The target is a DUF3047 domain-containing protein from Saccharospirillum: MKLLTRQRVYIENERHCVTTQRMATRTCINTTLLLILAGLGSTNANTLPLDRIDNWRTHRFVGESTFSWRPEEQTLCMESNGTASARIWEADEPWRLTDTLSWQWQPTRVISEVDQRSREGDDFPGRVYVAVQHPIFFWRSRVLAYVHASDMAVNEHWPNPFTDQFHMWVVSTGDDMSWRSIERSIADDWETAFGDRPERFHAIGLMADSDNSGQSTRLCLRDLSVADTQ

The starting binder is a nanobody, numbered sequentially along its chain: EVQLVESGGGLVQAGGSLRLSCAASGFLSRYDDMYWYRQAPGKQRVVVASILFLFYPTYSNSVKGRFTISRDNAKNTVYLQMNSLKPEDTAVYYCARSVKLGGELITHWGQGTQVTVSS

Predicted starting complex, target first:
Amino acid sequence: MKLLTRQRVYIENERHCVTTQRMATRTCINTTLLLILAGLGSTNANTLPLDRIDNWRTHRFVGESTFSWRPEEQTLCMESNGTASARIWEADEPWRLTDTLSWQWQPTRVISEVDQRSREGDDFPGRVYVAVQHPIFFWRSRVLAYVHASDMAVNEHWPNPFTDQFHMWVVSTGDDMSWRSIERSIADDWETAFGDRPERFHAIGLMADSDNSGQSTRLCLRDLSVADTQ
Amino acid sequence: EVQLVESGGGLVQAGGSLRLSCAASGFLSRYDDMYWYRQAPGKQRVVVASILFLFYPTYSNSVKGRFTISRDNAKNTVYLQMNSLKPEDTAVYYCARSVKLGGELITHWGQGTQVTVSS
Repeated sequence: MKLLTRQRVYIENERHCVTTQRMATRTCINTTLLLILAGLGSTNANTLPLDRIDNWRTHRFVGESTFSWRPEEQTLCMESNGTASARIWEADEPWRLTDTLSWQWQPTRVISEVDQRSREGDDFPGRVYVAVQHPIFFWRSRVLAYVHASDMAVNEHWPNPFTDQFHMWVVSTGDDMSWRSIERSIADDWETAFGDRPERFHAIGLMADSDNSGQSTRLCLRDLSVADTQ
Repeated sequence: EVQLVESGGGLVQAGGSLRLSCAASGFLSRYDDMYWYRQAPGKQRVVVASILFLFYPTYSNSVKGRFTISRDNAKNTVYLQMNSLKPEDTAVYYCARSVKLGGELITHWGQGTQVTVSS
């Protein structure tokens, strides 16, 4: 059972009291089973386990960026120092493309003085990746990258200068160190970026990088979740 | 321009292991998709392993569980660890780099390295 709520639920068996809803026993057994939960509505959010970032799969490209969980703030802070690496969470069951992706982040040290659309300026203090992997036709695998940019407008988006398989999308901008709340319709963004709507996506990645410019970056994030809005 | 050079091939007994290397002389972007292909005598060149940005490596059914692809971007190198080799693994192995850009798939190939597995 996956506990994701601020509440909870029980079980019963033959011991199942057909008209009683709760968990475990009726006639019966001295064991009280508690199984509650979650209101009836289907739970429609799935928060990713940022507190277990060390269990996420590591992709290291140049050195290693730092991913640090801070329990007291319930935040994950990402830092790069001329480095590039990512942490990848692959879903046990792929999410629907129509799900909503949301998180909050706080840039505290951003990239400066580069053109972030260019190959030479492809550095970001934070990227959130949404990935669709094709099991047979690997050139059809694609990644939508939500980024914090330094000097671009929110909702600017472009094909990555190294490959059409990646599409970049600015979701926050500037050097203001306030927390920003991001909520994206993945299906709509994906269709705009790639022209199609696969049914599911398979992985979410977090990346911090500054390997092209050699700068130092820091960005903290929290509350990364995928919600079924249907 | 990227040039790819494979090494590490050779003769090995069935059940043995080899590690192939693919060194790039030009810049490999972290976005580049890297592959190992093989071509047995008289057969078509087929992909056996791939490593893509952000995805788990993929393998052909004939090598799953025995072969492992990896990359080290600091060294501009891609590897293929081949374990539990069988005579049917005998082939020329090619490293390849593919990128889709401007709507076109562009592939660069290495020269190949021979792997021979004796029974």

All structures and changes in binding described here are computed from predicted interfaces, not measured.

The first design makes the swaps F53P+L54N in CDR2 of the starting nanobody, the initial baseline. Binder Phe53 rests against target Phe61, Tyr129, Phe166 and Met207, while binder Leu54 contacts target Ile88, Tyr129, Val143 and Phe166 and forms a backbone hydrogen bond to Arg57. The pair is predicted to diminish binding greatly. The model cannot place this variant reliably, so its contacts are unknown. Taking two nonpolar side chains off a hydrophobic patch is a plausible cause, and proline may also distort the loop.

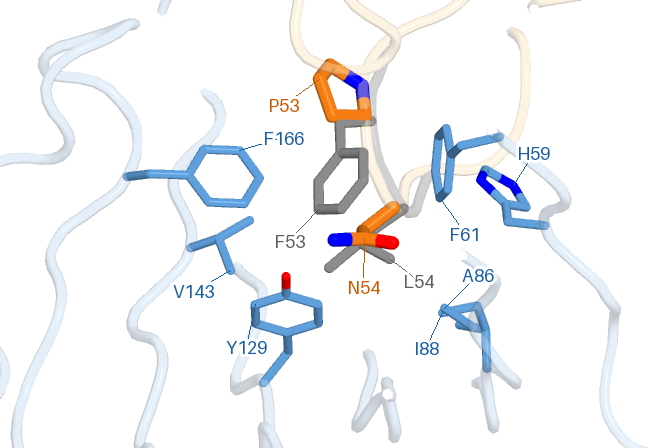
F53P+L54N laid onto the baseline pose near target Phe61, Tyr129 and Phe166, with old side chains gray, new ones orange and target residues blue. In every panel, a dashed line is a polar contact in that particular model; a bond that most other predictions lack is treated as absent in the text.

D33N+T58L changes two binder residues that only graze the target, Asp33 at Gln165 and Thr58 at Gln133. This design comes out ahead in the prediction and becomes the baseline. Asn33 hydrogen-bonds to target Gln165, and Leu58 lies against target Gln133 and Pro135. Both positions seem better engaged, though their contributions cannot be separated here.

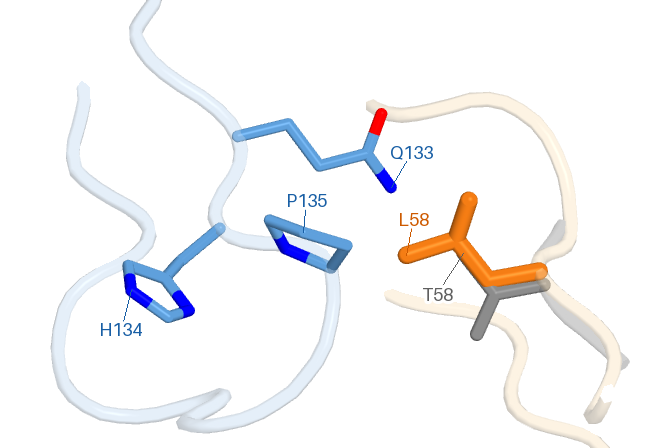
T58L beside target Gln133, His134 and Pro135.

Y31H+L54S shortens two side chains. Binder Tyr31 hydrogen-bonds to target Asp122, Arg127 and Asn160 and sits against Phe162, Thr163 and Phe166; binder Leu54 covers target Phe61, Tyr129, Val143 and Phe166. By the model, the variant is far less likely to bind. His31 no longer reaches target Arg127 or Phe166, and Ser54 keeps only Tyr129. Thinner polar bonding and lost hydrophobic burial could each contribute.

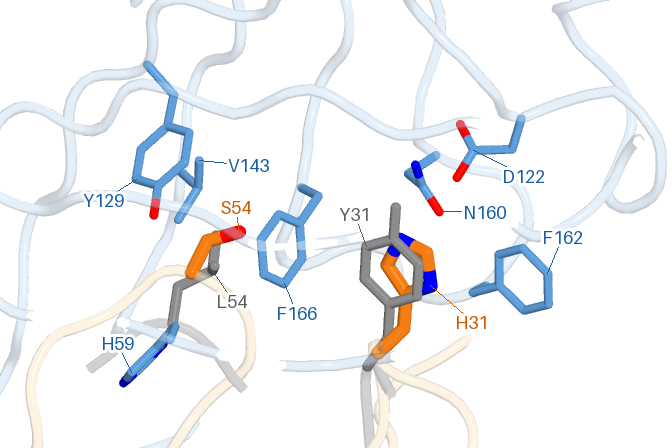
Y31H+L54S among target Asp122, Tyr129, Asn160 and Phe166.

Y56R replaces a binder tyrosine that leans on target Glu90 and has a backbone hydrogen bond to Gln133. The swap is expected to enhance affinity and is carried forward. Arg56 keeps the backbone bond and adds a salt bridge to Glu90. That charge pairing probably outweighs any repulsion from nearby target Arg57.

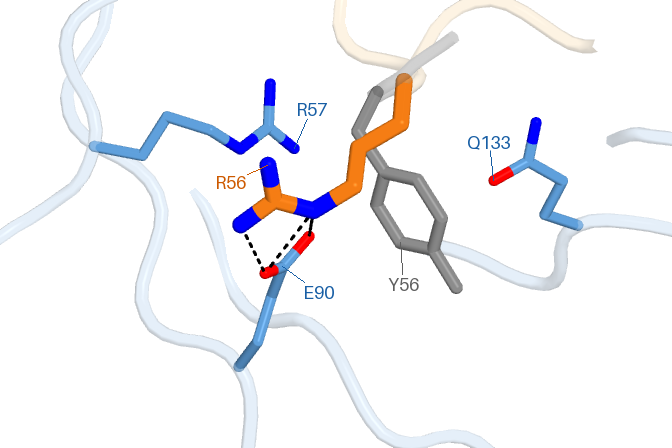
Y56R with target Arg57, Glu90 and Gln133.

In Y35L, the residue exchanged is binder Tyr35, which touches target Phe138. The change is computed to be favorable and joins the baseline. Leu35 meets the same ring, so the direct contact does not explain the gain. A smaller side chain may let the nanobody settle differently, as binder Phe53 picks up target Ala86 and Tyr129, and binder Phe55 picks up target Arg142.

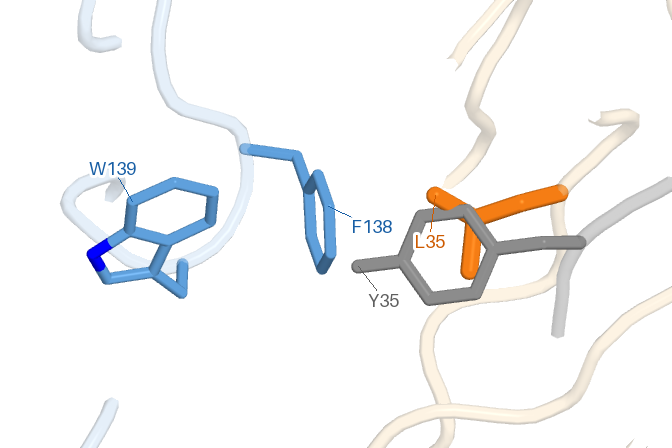
Y35L next to target Phe138 and Trp139.

V99M alters a CDR3 valine that sits against target Thr163. Predicted binding is essentially unchanged, and the baseline keeps valine. Met99 only brushes target Phe162, which suggests that this side chain adds little in either form.

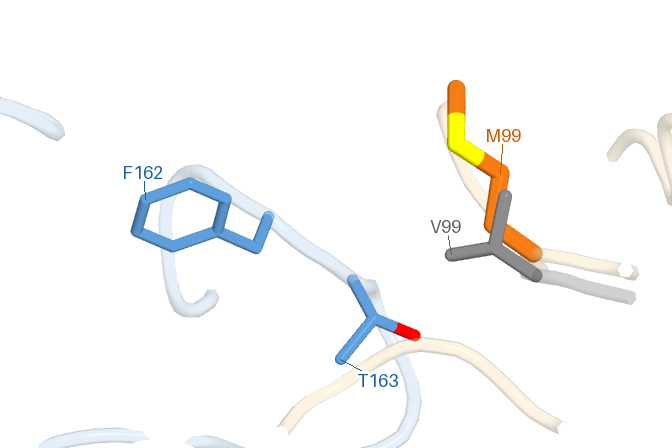
V99M near target Phe162 and Thr163.

L58D puts a carboxylate where binder Leu58 contacts target Gln133, Pro135 and Phe138. The design comes out behind in the prediction. Asp58 retains just a glancing contact with Gln133. A short, charged side chain is probably a poor partner for the proline and phenylalanine rings, which offer nothing to replace its bonds to water.

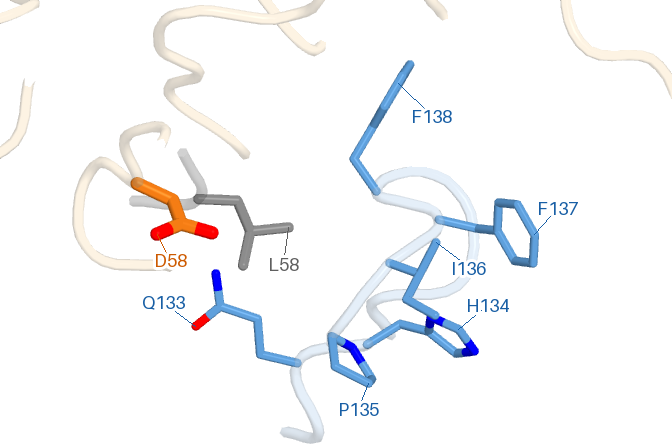
L58D along the target segment from Gln133 to Phe138.

Y31W+S50I enlarges binder Tyr31, the hydrogen-bond partner of target Asp122, Arg127 and Asn160, and binder Ser50, which touches target Phe138. Together the swaps are expected to reduce affinity. Trp31 lies against target Phe61, Phe162, Phe166 and Met207 but makes none of those hydrogen bonds, while Ile50 still meets Phe138. The missing tyrosine hydroxyl is a likely cost, although added bulk at position 50 could also matter.

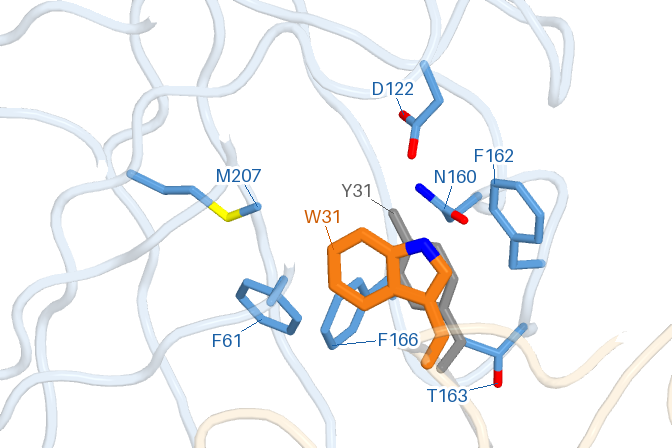
Y31W, with the baseline laid onto the new pose, near target Phe61, Asp122, Asn160 and Phe162.

F53L+L58S trims two CDR2 residues. Binder Phe53 spans target His59, Phe61, Ala86, Tyr129, Phe166 and Met207, and binder Leu58 covers target Gln133, Pro135 and Phe138. The combination is computed to be unfavorable. Leu53 holds only Phe166, and Ser58 scarcely reaches Gln133. Reduced nonpolar contact is the probable reason, and given the L58D result, position 58 could account for much of it.

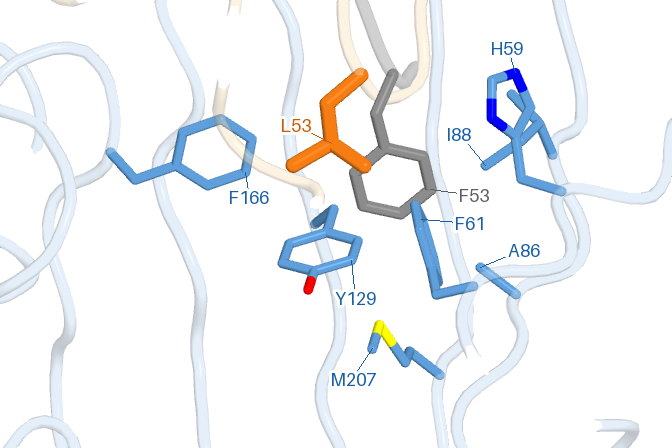
F53L facing target His59, Phe61, Tyr129, Phe166 and Met207.

F55Y adds a hydroxyl to binder Phe55, which nestles among target Ala131, Val132, Gln133, Ser141, Arg142 and Val143. The model rates this variant as less likely to bind. Tyr55 contacts only target Gln133 and Pro135. The niche seems to lack either room or a polar partner for the hydroxyl, displacing the ring.

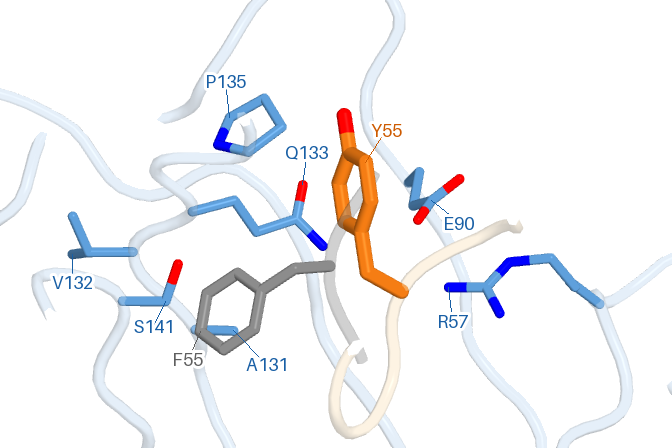
F55Y with target Ala131, Val132, Gln133, Pro135 and Ser141.

L58M offers a longer, more flexible side chain to target Gln133, Pro135 and Phe138, the partners of binder Leu58. It comes out level in the prediction, so leucine stays. Met58 preserves these contacts and extends to target Ile136. Either sizeable nonpolar residue appears sufficient to cover this loop.

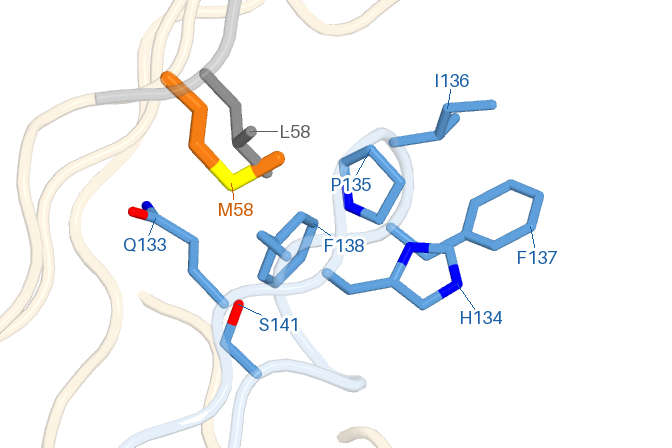
L58M beside target Gln133, Pro135, Ile136 and Phe138.

S50G removes the side chain with which binder Ser50 touches target Phe138. This swap is predicted to diminish binding. Gly50 makes no consistent contact with the target, although binder Leu52 now meets Phe138. Glycine may leave a small gap or loosen the backbone at the base of CDR2.

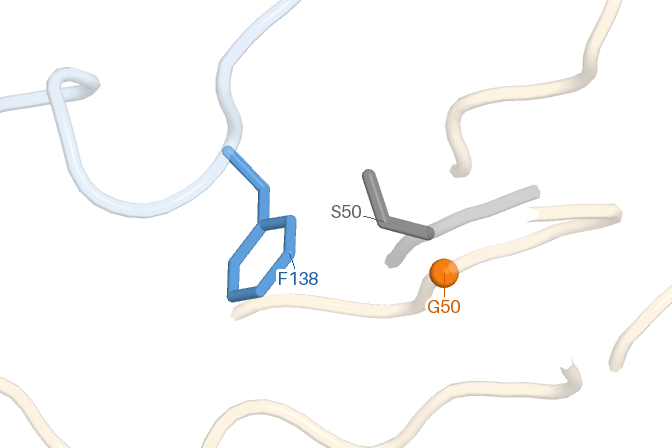
S50G next to target Phe138.

F53Y+G102E modifies binder Phe53, on the hydrophobic patch around target Phe61 and Phe166, and binder Gly102, whose backbone hydrogen-bonds to target Asp164. Expected affinity is about the same, and neither swap is kept. Tyr53 gives up target Phe61 and Ala86 but gains a hydrogen bond to Tyr129, possibly an even trade. Glu102 retains the bond to Asp164, presumably because it needs only the main chain.

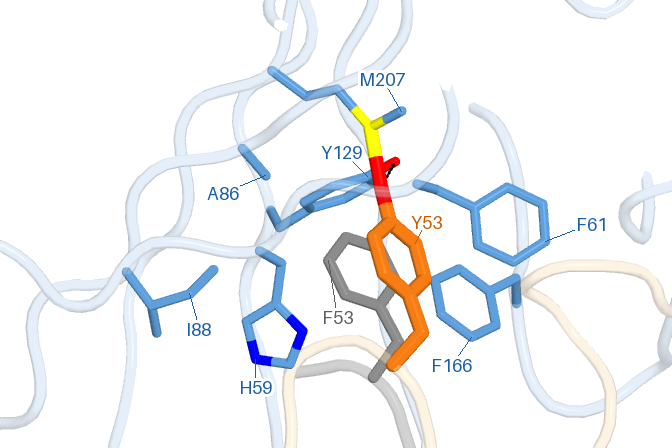
F53Y among target His59, Phe61, Tyr129 and Phe166.

R30K+K100E conserves one charge and reverses another. Binder Arg30 forms salt bridges with target Asp122 and Asp211 and lies along Phe61 and Met207; binder Lys100 bonds through its backbone to target Thr163 and Asp164. The pair is computed to be neutral, leaving the baseline in place. Lys30 reproduces the arginine's contacts. Glu100 keeps the backbone bonds and gains a salt bridge to target Arg142, which repulsion from Asp164 may offset.

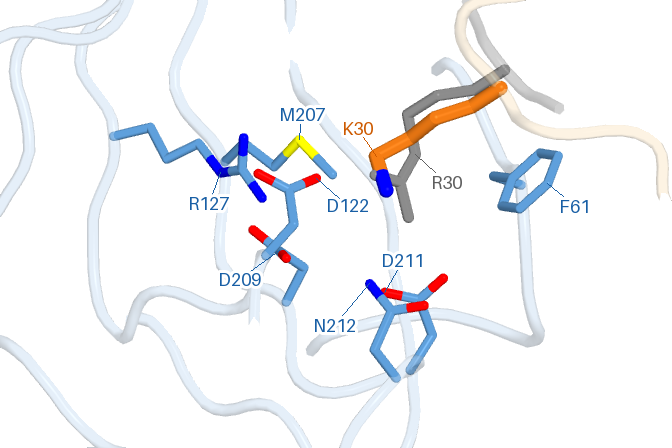
R30K near target Phe61, Asp122, Arg127 and Asp211.

F53M substitutes a flexible thioether for the binder ring that contacts target His59, Phe61, Ala86, Tyr129, Phe166 and Met207. By the model, the variant is about as likely to bind as the baseline, which retains phenylalanine. Met53 touches only Phe61 and Phe166. An aromatic ring thus seems dispensable here, perhaps because methionine can still cover the center of the patch.

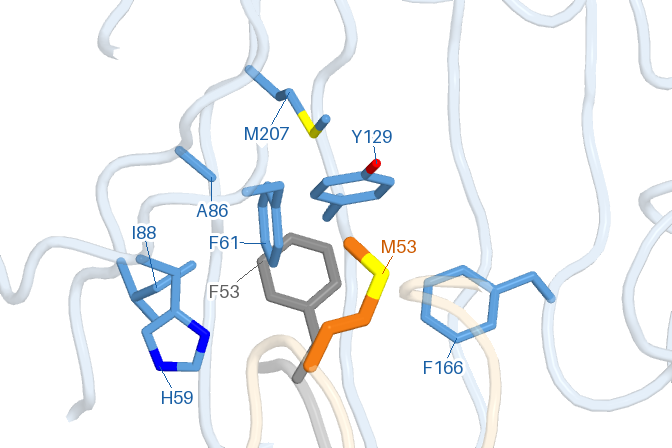
F53M facing target Phe61, Tyr129, Phe166 and Met207.

The best design overall carries D33N+Y35L+Y56R+T58L and is predicted to bind far better than the starting nanobody: EVQLVESGGGLVQAGGSLRLSCAASGFLSRYDNMLWYRQAPGKQRVVVASILFLFRPLYSNSVKGRFTISRDNAKNTVYLQMNSLKPEDTAVYYCARSVKLGGELITHWGQGTQVTVSS

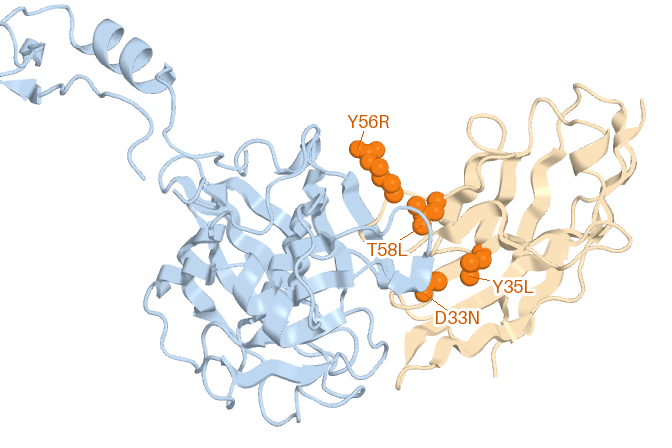
The whole final complex, with the target pale blue, the binder pale orange and the side chains of D33N+Y35L+Y56R+T58L as orange spheres.

The predictions favor a binder with a largely nonpolar CDR2. Position 55 prefers phenylalanine to tyrosine, and position 58 prefers leucine or methionine against target Pro135 and Phe138. On the patch around target Phe61, Tyr129 and Phe166, binder position 53 accepts phenylalanine, methionine and apparently tyrosine, with leucine beside it at 54. Around target Phe138, the model prefers leucine to tyrosine at binder position 35 and serine to glycine at 50.

The favored polar contacts are binder Arg56 opposite target Glu90, arginine or lysine at 30 opposite target Asp122 and Asp211, binder Tyr31 bonded to target Asp122, Arg127 and Asn160, and binder Asn33 at target Gln165. The evidence for positions 30, 31, 33 and 54 comes only from paired swaps. CDR3 holds target Thr163 and Asp164 largely through its backbone and tolerates the side chains tried at 99, 100 and 102. The predictions argue against aspartate at 58, glycine at 50 and a ring hydroxyl at 55, and less certainly against small polar residues at 54, proline at 53, and histidine or tryptophan at 31.